# Reviewing a nanobody against an IS110 family transposase

The nanobody covers a patch where strands lie beside a helix in an IS110 family transposase from Chryseobacterium tructae. This surface mixes hydrophobic side chains with polar groups and several lysines. The target sequence may represent a single domain of the protein.

Target: MRQKYVIGIDISKSKLDCAIMDSEYKIQCEQIIPNTEKGISSFLKGILKLLKITKEDLLICCENTGIYNRPLEKFLFKNQSICFGWNILLKIKKSSQ

Starting nanobody: QVQLVESGGGLVQAGGSLRLSCAASGRVSSNFLFAWFRQAPGKEREFVAAVAFGDRSDYADSVKGRFTISRDNAKNTVFLQMNSLKPEDTAVYYCAAAPVVPGEWEEENFDYWGQGTQVTVSS

Structures and outcomes alike are computed rather than measured, with each effect on binding read from a predicted complex and the score of its interface. Numbering is sequential along each chain and follows no antibody scheme. Each step makes replacements in the working design, the best nanobody so far.

## Step 1: F53Y

In CDR2, F53 rests against target Q28, C29, I47 and L51, and tyrosine adds a hydroxyl to its ring. Predicted binding is far weaker. No reliable binding arrangement emerges, perhaps because the hydroxyl is hard to accommodate in these largely nonpolar surroundings. The starting sequence remains the working design.

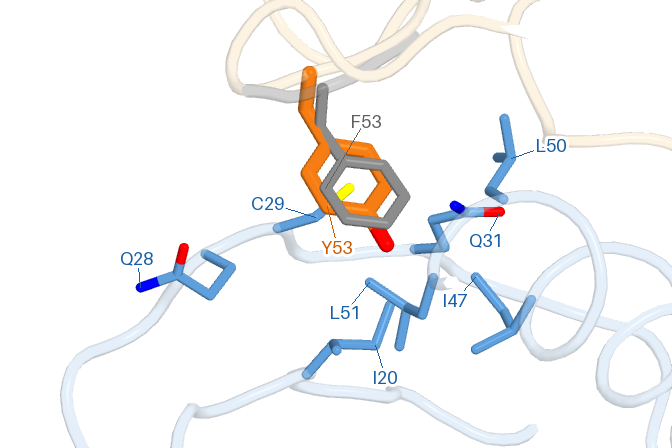
F53Y is shown with the old side chain in gray, the new one in orange and target residues, including Q28, C29, I47 and L51, in blue. These views use one predicted model apiece and draw its polar contacts as dashes; only those that persist from model to model count as bonds in the text.

## Step 2: L33M

Flexible methionine replaces L33, a CDR1 residue lying against target L50. The predicted effect is neutral, and leucine stays. M33 only grazes L50, which suggests that a similarly sized hydrophobic residue can serve here even with looser contact.

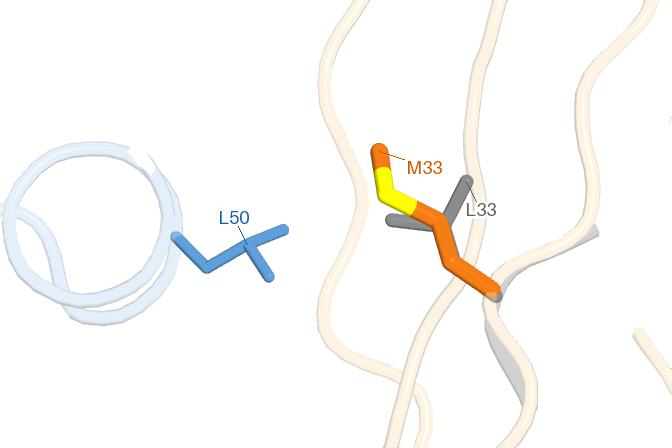
L33M is shown beside target L50.

## Step 3: P102S

Serine replaces P102 in CDR3, which makes only light contact with target S42 and G46. The variant is far inferior by the score and is set aside. Its placement on the target is uncertain. Since proline touches so little, its value probably lies in shaping the loop.

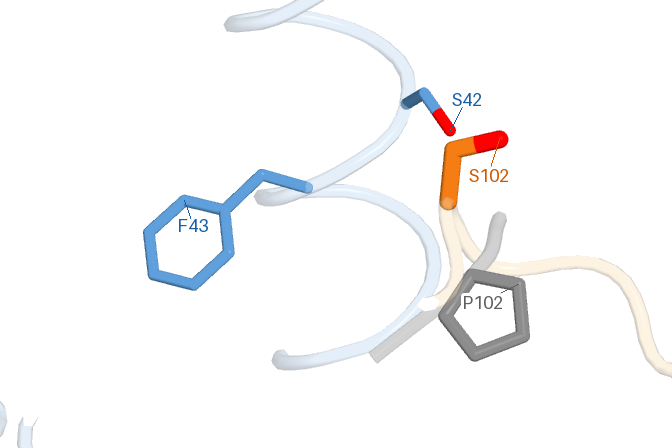
P102S is laid onto the earlier design's pose, near target S42 and F43.

## Step 4: L33D+F53Y+V101I

These replacements span all three CDRs. Binder L33 touches target L50, and F53 meets target Q28, C29, I47 and L51. Binder V101 lies against target Q31, G46, I47 and L50, with a backbone hydrogen bond to Q31.

The predicted effect is strongly negative, and none is kept. The complex has no dependable geometry. F53Y alone causes a large loss, so the effects of a charge at 33 and extra bulk at 101 cannot be separated out.

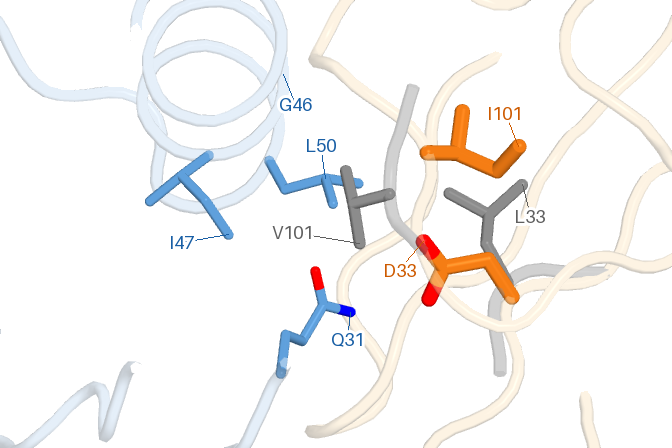
V101I and L33D are overlaid on the earlier design's pose, with target Q31, G46, I47 and L50.

## Step 5: F53L+V100I+G103A

Leucine replaces the F53 ring that bridges the target's strand and helix, while two CDR3 residues each gain a carbon. Of these, V100 brushes target Q31, I32 and I33, and G103 hydrogen-bonds through its backbone to target S42 and K49.

Predicted binding is much weaker, so the working design stands. With no trustworthy complex to inspect, this step cannot assign the loss to any one replacement.

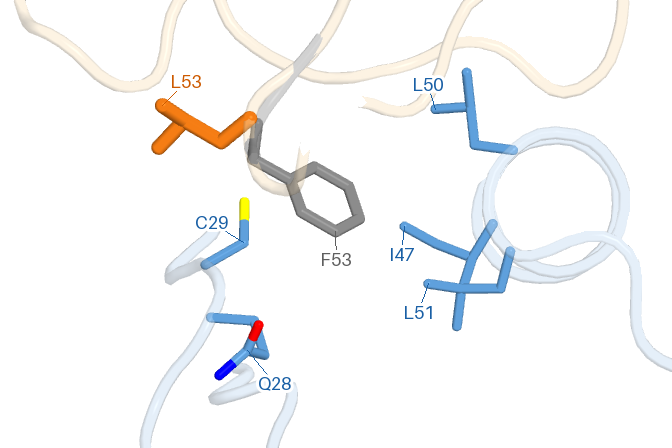
F53L is laid onto the earlier design's pose among target Q28, C29, I47, L50 and L51.

## Step 6: R56D

R56 in CDR2 hydrogen-bonds to target Y5 and lies along target L50 and L51. Aspartate shortens the side chain and reverses its charge. By the score the variant is far inferior, and it is dropped. Its binding mode is unresolved, but a carboxylate held close to the target's leucines may be costly to strip of water.

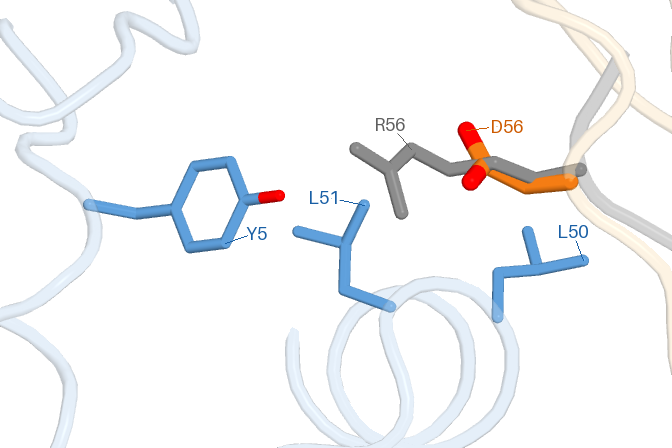
R56D appears with target Y5, L50 and L51.

## Step 7: L33A

Alanine trims away the part of binder L33 that reaches target L50. The predicted effect is negative, and leucine is retained. A33 makes no lasting contact. Binder N31 also loses its backbone hydrogen bond to target Q31, and binder V101 parts from target I47, so bulk at 33 may help seat the surrounding loops.

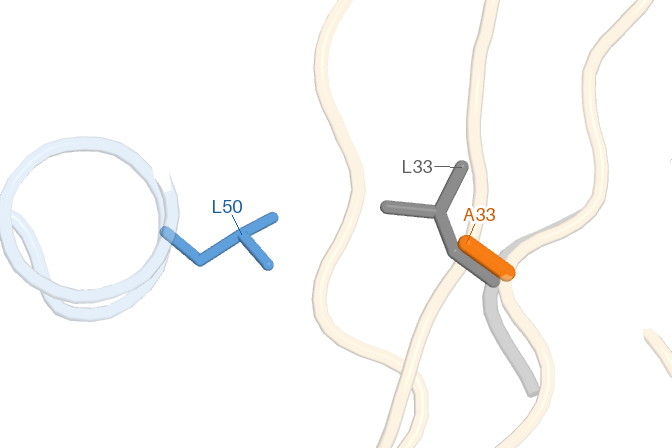
L33A is drawn next to target L50.

## Step 8: R56K

Lysine keeps the positive charge and much of the length of binder R56, which contacts target Y5, L50 and L51. Predicted binding is essentially unchanged, and the working design keeps arginine. K56 still lies against both leucines but lacks the hydrogen bond to Y5, suggesting that this bond contributes little.

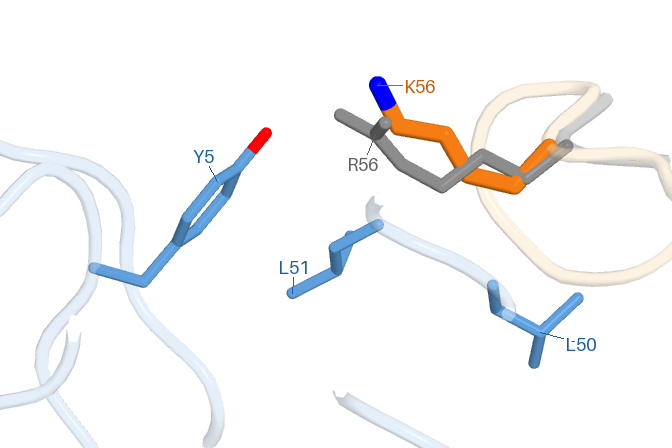
R56K is shown with target Y5, L50 and L51.

## Step 9: F53L

This time leucine alone replaces binder F53, the ring against target Q28, C29, I47 and L51. The result is far inferior by the score and is discarded. No convincing complex forms in the prediction. Hydrophobicity alone seems insufficient, and the ring's size and flat shape probably matter. This replacement could account for the loss in step 5.

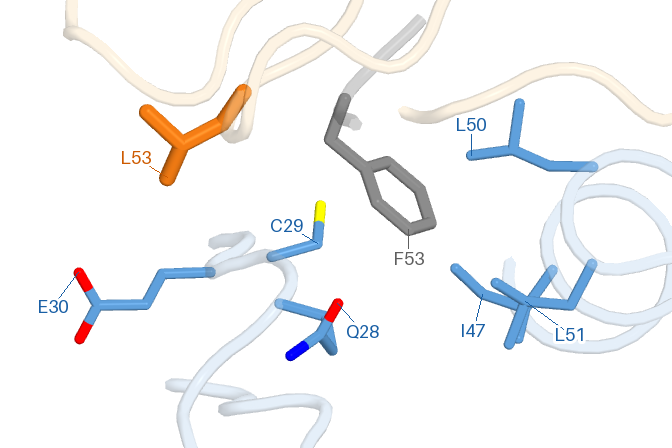
F53L appears among target Q28, C29, E30, I47, L50 and L51.

## Step 10: G103S

Serine adds a small side chain to binder G103, whose backbone hydrogen-bonds to S42 and K49 on the target helix. Predicted binding is weaker, so glycine stays.

S103 touches target S42 and K45, but those backbone bonds are gone. Binder N31 loses its bond to target Q31, and binder L33 and E104 no longer pack against target L50 and K45, respectively. The side chain probably hinders the loop's close approach to the helix.

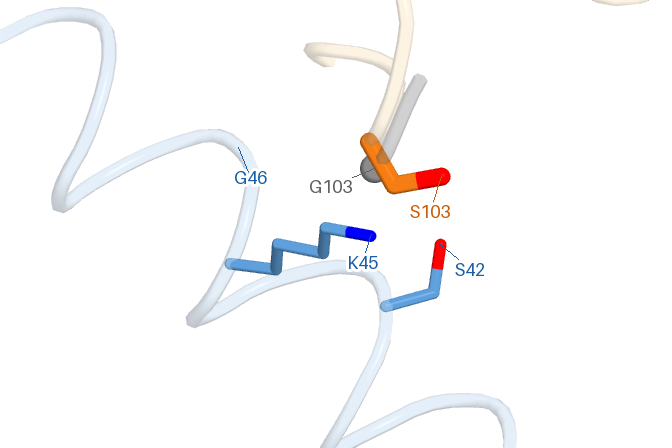
G103S is shown against target S42, K45 and G46.

## Step 11: R56I

Isoleucine puts a branched hydrocarbon where binder R56 meets target Y5, L50 and L51. A large negative effect is predicted, and the replacement is not adopted. The nanobody cannot be placed reliably, so contacts offer no explanation. Given that lysine is tolerated, branching next to the backbone may suit this position poorly.

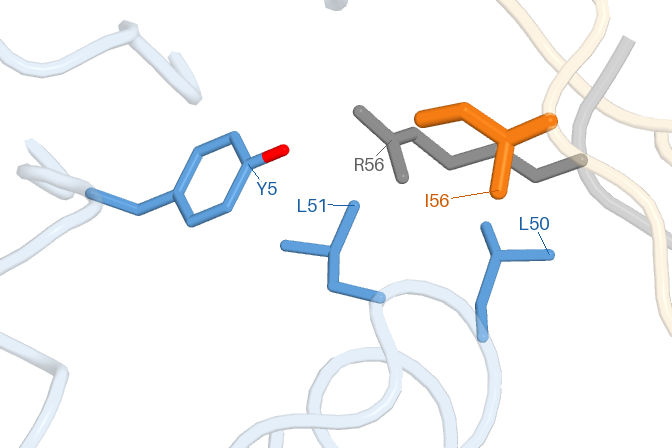
R56I is drawn beside target Y5, L50 and L51.

## Step 12: V101E

Glutamate replaces binder V101, which nestles among target Q31, G46, I47 and L50. Predicted binding is far weaker, leaving the working design as it is. The new contacts are uncertain, but a longer, charged side chain probably fits badly in this mostly nonpolar space between strand and helix.

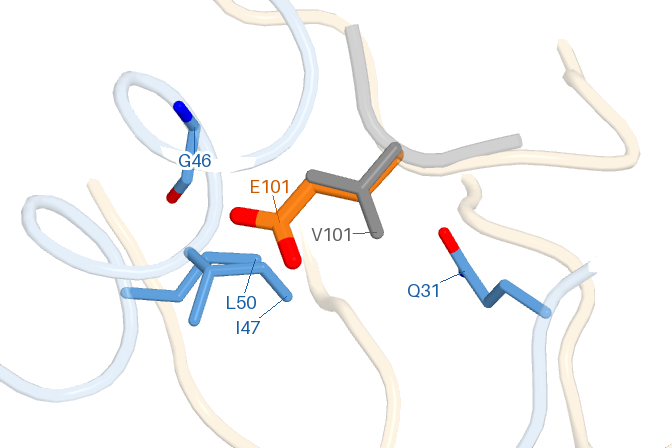
V101E is overlaid on the earlier design's pose, with target Q31, G46, I47 and L50.

## Step 13: G103I

Isoleucine takes the place of binder G103, where the backbone bonds to target S42 and K49. The variant is far inferior by the score, and glycine remains. No dependable pose is found. The loss exceeds that with serine, consistent with limited room or a backbone shape that favors glycine.

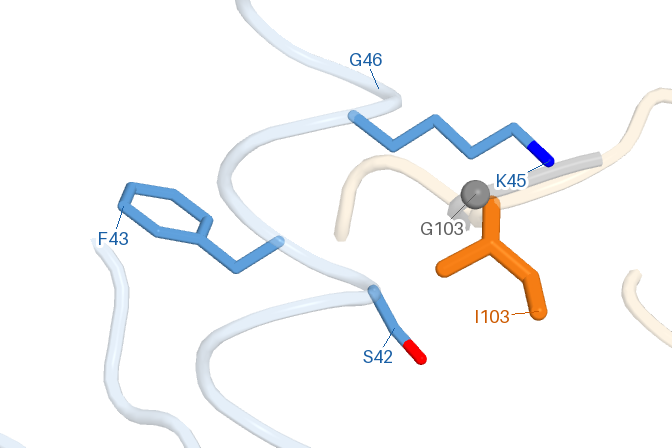
G103I appears with target S42, F43, K45 and G46.

## Step 14: W105Y

W105 in CDR3 leans on target K49 and L50, and tyrosine offers a smaller aromatic side chain. The predicted effect is positive, and W105Y enters the working design. Y105 keeps the K49 contact and gives up L50. The contacts do not explain the gain, though the smaller ring may settle more easily along the lysine.

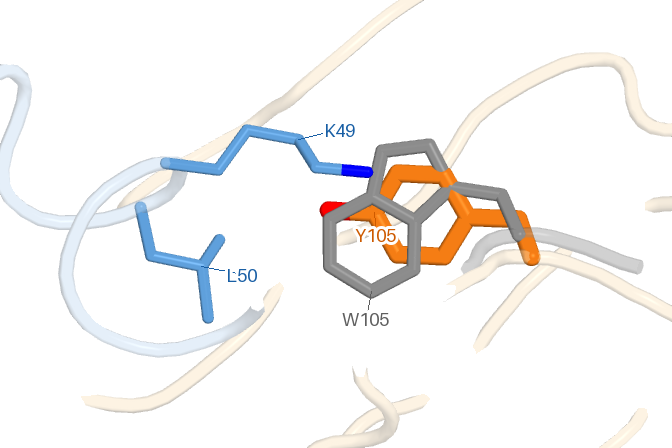
W105Y is shown beside target K49 and L50.

## Step 15: F53I+V100W+P102S

Isoleucine replaces the binder's F53 ring between strand and helix. Tryptophan enlarges binder V100, now skimming target Q31, I32, I33 and F43, and serine replaces binder P102 near target S42 and G46.

Predicted binding is much weaker, and none of the three is carried forward. The complex is poorly defined. P102S and other replacements of F53 are each damaging alone, so the result says little about V100W.

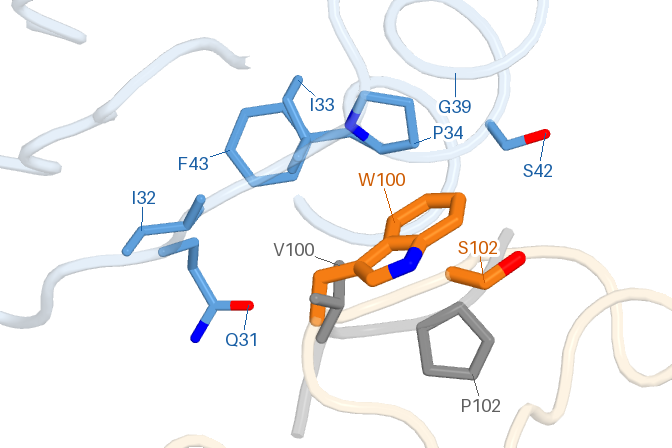
V100W and P102S are shown with target residues including Q31, I32, I33, S42 and F43.

## Step 16: A52L

Leucine extends A52, a small CDR2 residue touching target L50. This variant is superior by the score and becomes the working design, with W105Y retained.

L52 reaches target C29 as well as L50, probably filling spare room between strand and helix. Binder F53 gains target Y5 and I20 while leaving I47, and the backbone of binder S57 now hydrogen-bonds to target K52. Binder V101 and E104 lose their packing against target Q31 and K45, respectively.

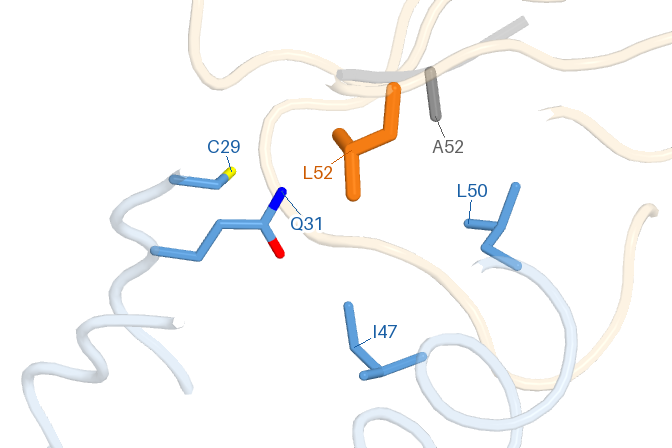
A52L appears among target C29, Q31, I47 and L50.

## Step 17: R56A+S57T+V101T

Alanine shortens binder R56, which now bonds to target Y5 and touches L51. Threonine adds a methyl to binder S57, whose backbone bonds to target K52. Another threonine swaps a methyl for a hydroxyl in binder V101, which contacts target G46, I47 and L50 and bonds through its backbone to Q31.

Predicted binding is stronger, and all three join the working design. A56 touches target L50. T57 and T101 keep their backbone bonds and add side-chain hydrogen bonds to target K52 and Q31, respectively, and T101 rests against target F43, G46 and I47. Binder D55 gains a backbone bond to K52, while binder F53 leaves target Y5 and binder P99 loses a backbone bond to Q31. The new hydrogen bonds plausibly outweigh the losses, but no single replacement can take the credit.

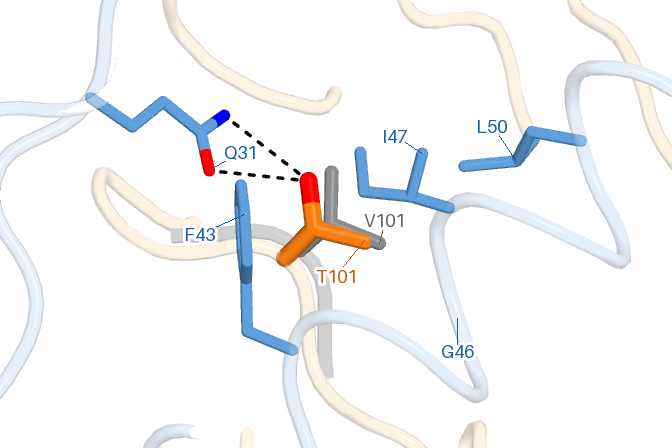
V101T is shown with target Q31, F43, G46, I47 and L50.

## The resulting design

The best design is A52L+R56A+S57T+V101T+W105Y. It is far superior to the start by the score, and its interface is predicted with confidence.

Final nanobody: QVQLVESGGGLVQAGGSLRLSCAASGRVSSNFLFAWFRQAPGKEREFVAAVLFGDATDYADSVKGRFTISRDNAKNTVFLQMNSLKPEDTAVYYCAAAPVTPGEYEEENFDYWGQGTQVTVSS

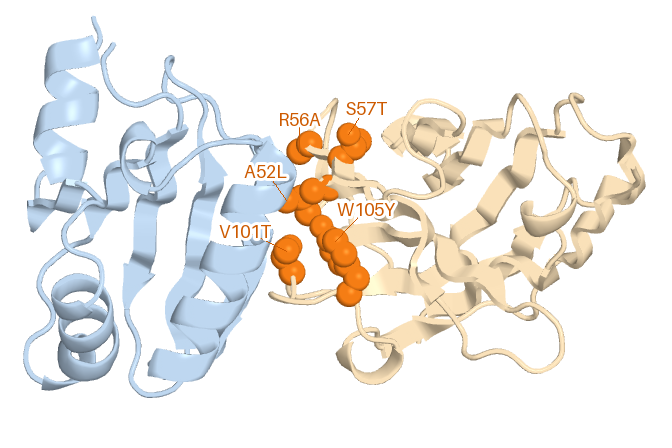
The whole final complex is shown with the target in pale blue, the binder in pale orange and side chains that differ from the start as orange spheres.

## What this target wants from a binder

The predictions favor a hydrophobic center over target C29, L50 and L51, formed by binder F53, leucine at 52 and a leucine-sized residue at 33. In CDR3 they favor a compact, uncharged residue at 101, proline at 102, glycine at 103 for backbone bonds to target S42 and K49, and tyrosine over tryptophan at 105.

Polar contacts surround this center. Threonines at binder 57 and 101 bond to target K52 and Q31 and are favored together with alanine at 56, so a positive charge at 56 appears dispensable in that setting. Binder N31 bonds to target E30 and Q31, and binder E104 forms a salt bridge with target K45, though neither position is tested by replacement.

The predictions argue against tyrosine or leucine at 53, alanine at 33, aspartate or isoleucine at 56, glutamate at 101, serine at 102 and added bulk at 103.